# Nanobody substitutions against a Campylobacterales winged helix-turn-helix transcriptional regulator

Target: MEKLVQTAKILSDINRVKILGLMQREKELCVCEICDTLKLSQPLVSRHLKQMREADLVETSQSGKWVIYKLKPNNTIDCFLKELQKSIQELPQIISCQKI

Starting nanobody, numbered sequentially: QVQLQESGGGLVQPGGSLRLSCTASESISSFVSIGWYRQISGKERELVARIYIRYDTTDYSDSVKGRFTITRDNTKNTVYLQMNSLKRGDTAVYYCNALVRLRGGSKDIWGQGTQVTVSS

Co-folded model of the target and the binder:
């Protein structure tokens, strides 16, 4: 019961839902890509990602100095993700924060 | 549609070397990442080595660090995996993988795999 309420609270914020949608669409993203794409400050995005990670919705890996975020498998939100899938194309195209 | 073609697998003795190649049907300079996974029989597919093109970084699994080297040749749209000091535990099907940012989202593209067998 408590975990379900925690998850619902995380999903009740439009910016966290947009972040979730970008991750569903793009699979792997760093913080700066999320910030640039959604036009949100890094402190705000970092705080959202921390909350989402603590709720077991996202996971991280390290590559060099970069922290890479992706969706963590989570059966609790499967139906929500199916519904979100219908609108992920409304989210902006990714703005690259670094080119090679 | 992006396609990946692996080559270079085969049979080799312990301590030997092999070089795998993976050629993409399009330019790899715009990919998010490209690299190699392997599936040891009875286990899940695992990362071996990966170049994140977007971040200009390279990752290796702990089991292959110091023995395997991934490199790329953008002019040939190809990545190579140089495998040295091979062990029997390296026996697996090796798959090329790329994460490609497409219109509508990013997609994992997989090759068909190439068998590497380390046996005396």
């Amino acid at each position: 019961m408590e975990k379900l309420v925690q998850t619902a609270k995380i999903l009740s914020d439009i910016n966290r839902v947009k972040i979730l949608g970008l991750m569903q669409r793009e699979k792997e993203l760093c913080v700066c890509e999320i910030c640039d794409t959604l036009k949100l400050s890094q402190p705000l995005v970092s705080r959202h990602l921390k909350q989402m990670r603590e709720a077991d919705l996202v996971e991280t890996s390290q590559s060099g100095k970069w922290v890479i975020y992706k969706l963590k498998p989570n059966n609790t939100i499967d139906c929500f993700l199916k519904e979100l899938q219908k609108s992920i194309q409304e989210l902006p195209q990714i703005i690259s924060c670094q080119k090679i | 549609q992006v396609q990946l073609q692996e080559s270079g697998g085969g049979l080799v003795q312990p301590g030997g070397s092999l070089r795998l190649s993976c050629t993409a049907s399009e330019s790899i300079s715009s990919f998010v990442s490209i690299g190699w996974y392997r599936q040891i029989s009875g286990k899940e597919r695992e990362l071996v080595a990966r170049i994140y093109i977007r971040y200009d970084t390279t990752d290796y699994s702990d089991s292959v660090k110091g023995r395997f080297t991934i490199t790329r040749d953008n002019t040939k749209n190809t990545v190579y995996l140089q495998m040295n000091s091979l062990k029997r535990g390296d026996t697996a099907v090796y798959y090329c993988n790329a994460l490609v940012r497409l219109r509508g989202g990013s997609k994992d593209i997989w090759g068909q795999g190439t068998q590497v067998t380390v046996s005396s």

The complexes here are computer models, so every binding outcome is a prediction rather than a measurement.

## CDR3 and CDR2 around target E26–E33

Start with L99V in CDR3. Predicted verdict: a much weaker binder. Valine still rests against target K27 and E28, as leucine does, but binder Y52 and D59 lose their hydrogen bonds to E28 and S63 while other contacts form. The shorter side chain may shift how the nanobody sits. The starting sequence stays as the template, meaning the best design so far.

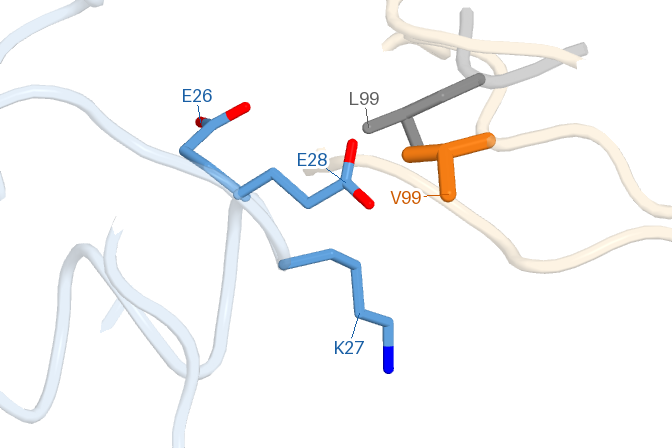
L99V beside target E26, K27 and E28, with the old side chain gray, the new one orange and target residues blue. In every panel, a dashed line is a polar contact in that particular model; the text counts only contacts that most of the models share.

R101N, also in CDR3, probably leaves the binder holding the target far less tightly. Arginine forms salt bridges with target E26 and E33 and lies against I94. Asparagine manages only a hydrogen bond to E26, presumably lacking the reach and charge to span both glutamates.

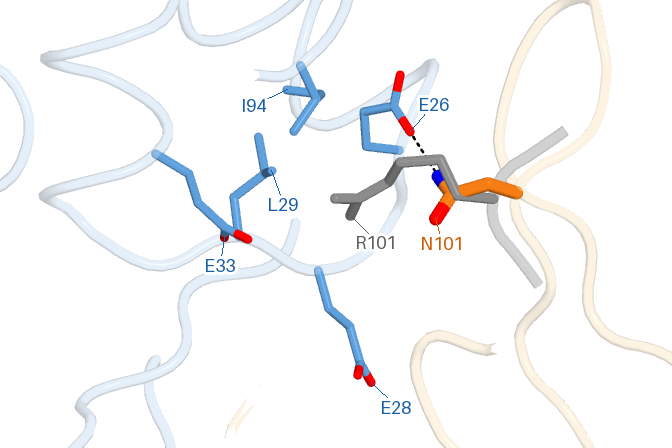
R101N with target E26, E33 and I94.

If R54Y were made in CDR2, binding would probably be about unchanged. Tyrosine trades a salt bridge to target E33 and a hydrogen bond to S96 for packing against S96. That suggests this arginine's charge is dispensable, but with no gain, the template keeps R54.

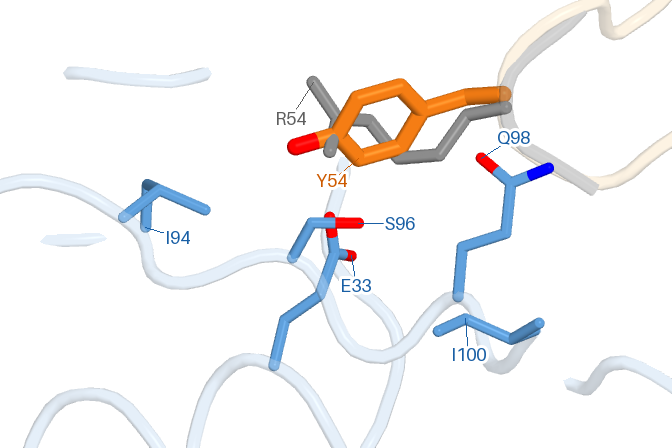
R54Y near target E33 and S96.

After R101H, the binder is expected to lose affinity relative to the template. Like asparagine, histidine hydrogen-bonds to target E26 but gives up the salt bridges and the I94 contact. Being shorter than arginine and mostly neutral, it seems a poor match for this acidic patch.

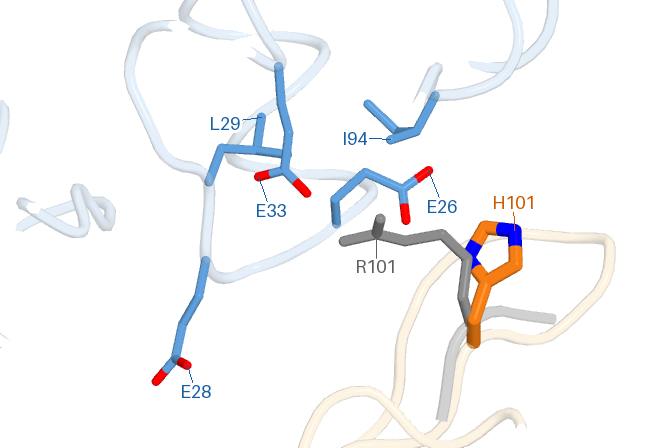
R101H with target E26, E33 and I94.

If G105A is introduced in CDR3, the forecast is impaired binding. Glycine only grazes target R25 and E26, whereas alanine packs against R25, so the extra contact doesn't explain the result. Perhaps the loop needs glycine's backbone freedom.

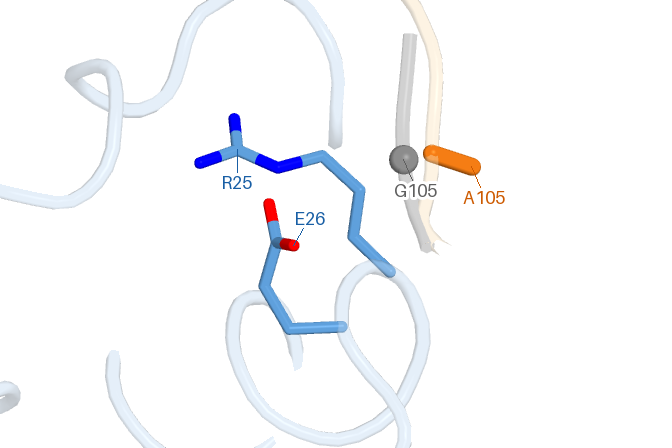
G105A next to target R25 and E26.

For I53F in CDR2, the computed effect is strongly affinity-reducing. Neither side chain makes lasting contact with the target. However, binder R54 loses its salt bridge to target E33, Y55 its packing on E33, and D59 its hydrogen bond to S63, although binder D108 pairs with K27. The ring may disturb CDR2 indirectly.

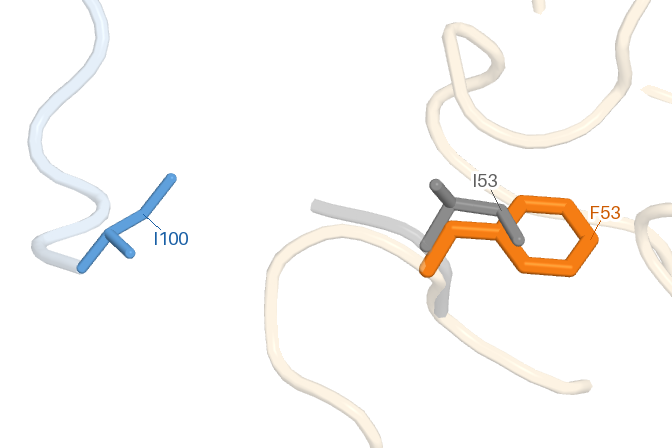
I53F with target I100.

Next is S106R in CDR3, predicted to give a severely impaired binder. Serine pairs backbone to backbone with target R25, and both hydrogen-bonds to and packs against E26. With arginine, the binder finds no reliable pose. A positive charge near E26 sounds attractive, but there may be no room for it.

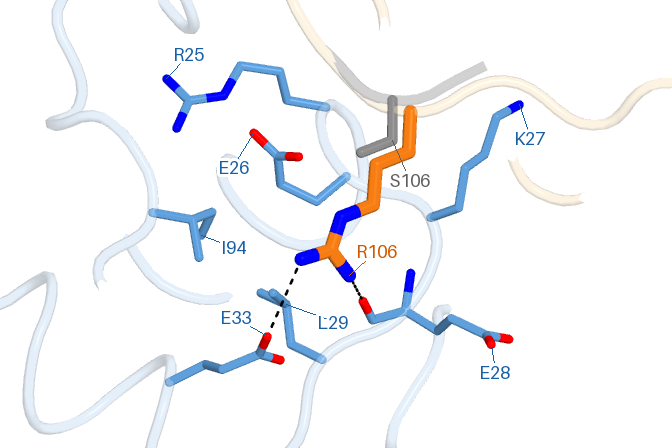
S106R among target R25, E26, K27 and E28.

## CDR2 and the target's strands

Y52L probably leaves the binder gripping less tightly. Tyrosine hydrogen-bonds to target E28 and leans on S63, in a strand. Leucine keeps only the S63 contact, and binder D59 stops packing there. A new salt bridge from binder R50 to E28 apparently fails to compensate.

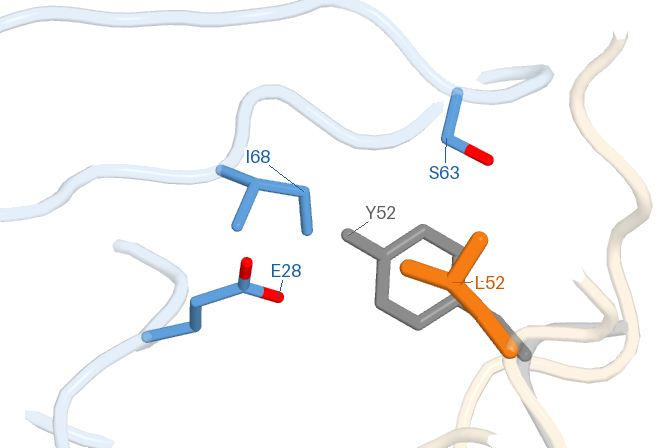
Y52L with target E28, S63 and I68.

If Y55L were made, binding would probably improve. Tyrosine touches target C30, E33, W66 and I68 and hydrogen-bonds to E33; leucine keeps just C30 and W66. Binder R54 also loses its E33 salt bridge, while binder D56 meets target K99. Thinner contacts don't readily explain a gain, though a compact nonpolar group may sit more comfortably against the cysteine and tryptophan. Y55L joins the template.

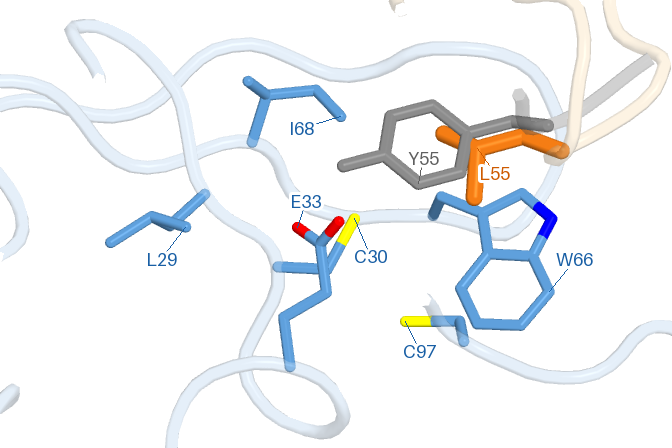
Y55L with target C30, E33, W66 and I68.

After Y52F, the modeled affinity falls far below the new template's. Phenylalanine packs against target S63 and I68 but has no hydroxyl for E28. Binder D59 lets go of S63, and new contacts, including binder R50 with target E28, don't rescue the design. Since only the hydroxyl is removed, this is good evidence that it matters.

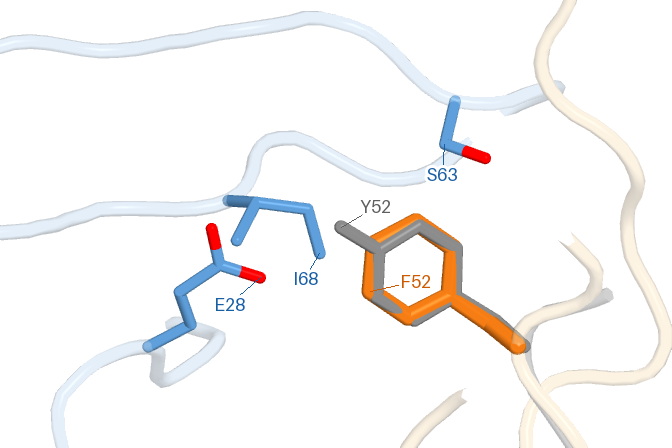
Y52F with target E28, S63 and I68.

## CDR3 at target R25–E26, and the CDR2 loop

If S106L is introduced, the predicted verdict is severe impairment. In this template, serine bonds to the backbones of target R25 and E26 and to the E26 side chain. Leucine yields no dependable pose. It carries no charge, so bulk or the missing hydroxyl looks a likelier problem than electrostatics.

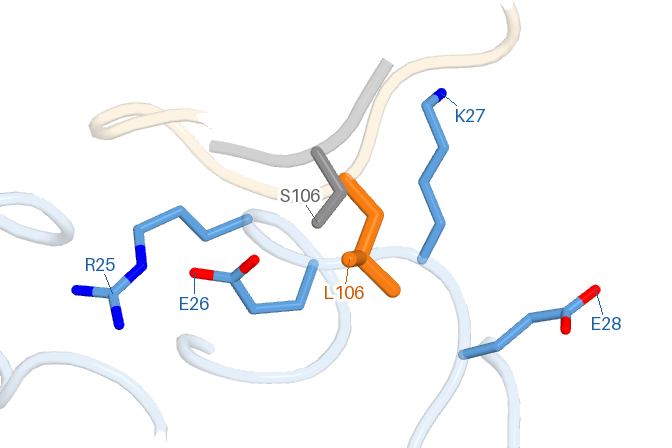
S106L laid onto the template's pose, near target R25 and E26.

R54L is computed to be affinity-reducing. By now arginine only packs against target S96; leucine scarcely reaches it, and binder D56 loses touch with target K99. Tyrosine was tolerated on the earlier template, so reach may count for more than charge here.

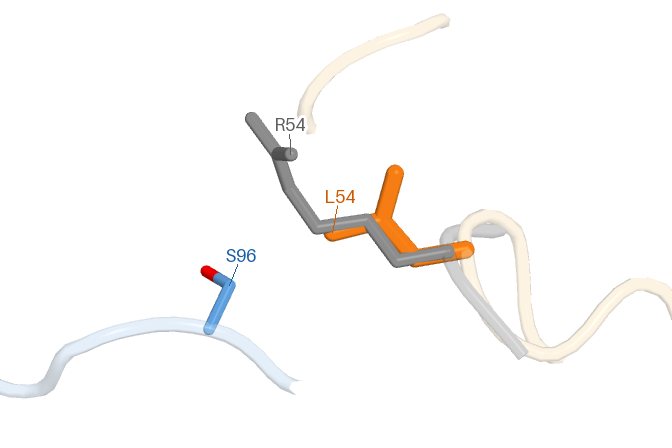
R54L beside target S96.

For Y52S, the predicted result is a much poorer binder. Serine loses steady contact with both target E28 and S63, and binder R101 gives up E33 and the E28 backbone, even as binder R50 and R54 gain salt bridges. A hydroxyl seems useful only with a ring to hold it out toward E28.

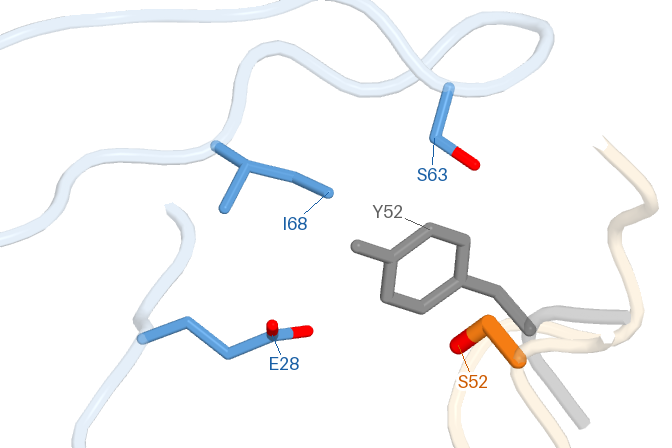
Y52S with target E28, S63 and I68.

S106E probably leaves the binder attached far more weakly. No trustworthy pose emerges to compare with serine's bonds to target R25 and E26. Glutamate could repel E26, but positive and neutral replacements fare badly too, which points more toward size.

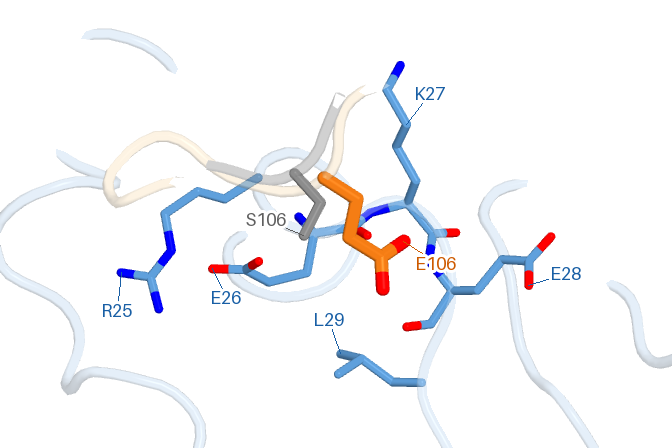
S106E laid onto the template's pose, near target R25, E26 and K27.

## CDR3 along target E26–E28

If D108Y were made in CDR3, binding would probably be strengthened. Aspartate only brushes target K27. Tyrosine packs along K27 and E28 and hydrogen-bonds to E28, while binder R101 gains a bond to the E26 backbone and binder D56 leaves target K99. The ring likely covers the nonpolar stems of these loop residues, and removing a negative charge near E28 may help. D108Y is carried forward alongside Y55L.

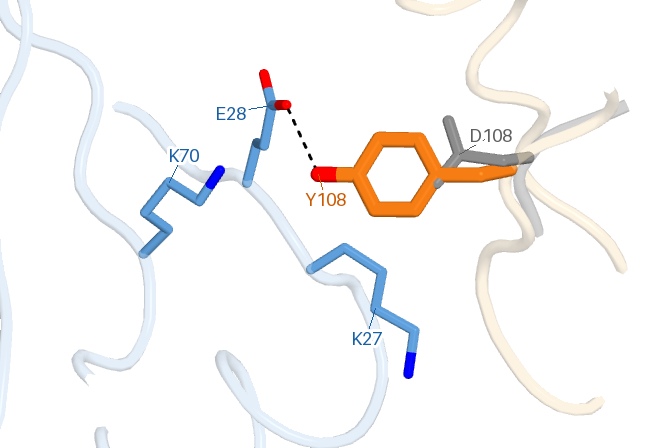
D108Y with target K27, E28 and K70.

After S106Y, the binder is expected to show a steep loss of affinity against this template. Serine's close fit to target R25 and E26 gives way to no credible pose. Tyrosine has a hydroxyl too, so that group alone is apparently not enough on a bulky side chain.

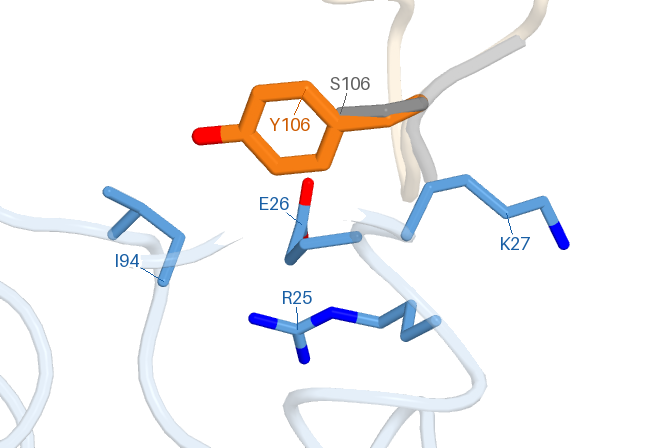
S106Y laid onto the template's pose, near target R25, E26 and K27.

If L99I is introduced, binding is predicted to suffer badly. Isoleucine keeps target E28 but loses K27. Binder R101 drops its bonds to the E26 and E28 backbone, and binder Y108 its bond to E28, though R50 pairs with that glutamate. Both valine and isoleucine branch next to the backbone, so shape probably matters more than hydrophobicity.

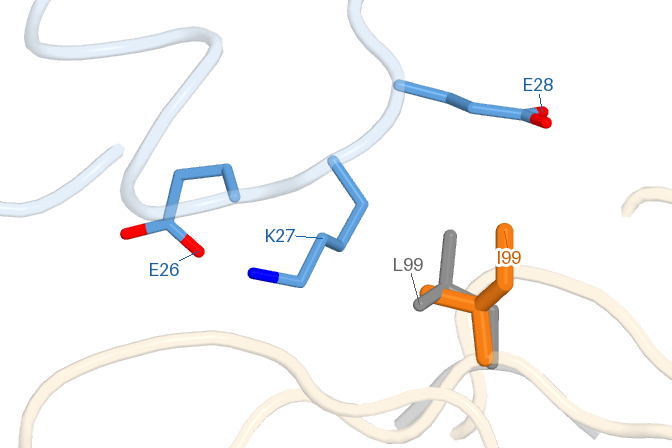
L99I beside target E26, K27 and E28.

R101V is computed to be sharply affinity-reducing. Arginine here bonds to the backbone of target E26 and E28, forms salt bridges with E26 and E33, and packs against I94. Valine's side chain can make none of those polar contacts, which plausibly explains why no convincing pose is found.

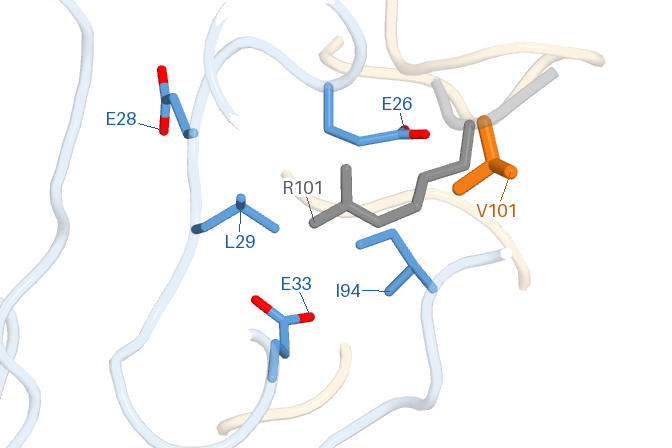
R101V laid onto the template's pose, near target E26, E28, E33 and I94.

## The whole interface

The best design overall is Y55L/D108Y, predicted to bind far better than the starting nanobody, with a confidently modeled interface.

Final sequence: QVQLQESGGGLVQPGGSLRLSCTASESISSFVSIGWYRQISGKERELVARIYIRLDTTDYSDSVKGRFTITRDNTKNTVYLQMNSLKRGDTAVYYCNALVRLRGGSKYIWGQGTQVTVSS

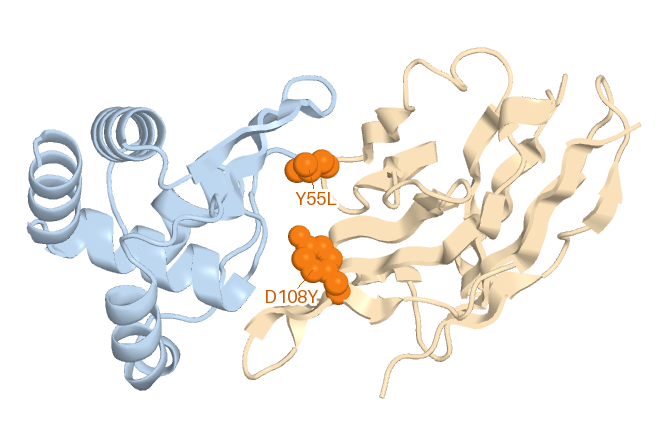
The final complex, with the target pale blue, the binder pale orange and the changed side chains as orange spheres.

The predictions favor a binder that closely surrounds target R25–E28. In CDR3, that means arginine at 101 to bridge target E26 and E33, leucine at 99 and tyrosine at 108 against K27 and E28, and a small serine at 106 on R25 and E26. Glycine is preferred at 105, beside binder G104, whose backbone bonds to target Q89.

In CDR2, they favor tyrosine at 52, with its ring on target S63 and I68 and its hydroxyl on E28, and leucine at 55 against C30 and W66. Binder T57 and D59 hydrogen-bond to S63, though neither is varied here. Position 54 seems to want length more than charge.

The models argue against bulk at 106, branching next to the backbone at 99, shorter neutral residues at 101, phenylalanine at 53, and losing either the ring or the hydroxyl at 52. Extra salt bridges are no guarantee: several designs gain one and are still predicted to bind worse.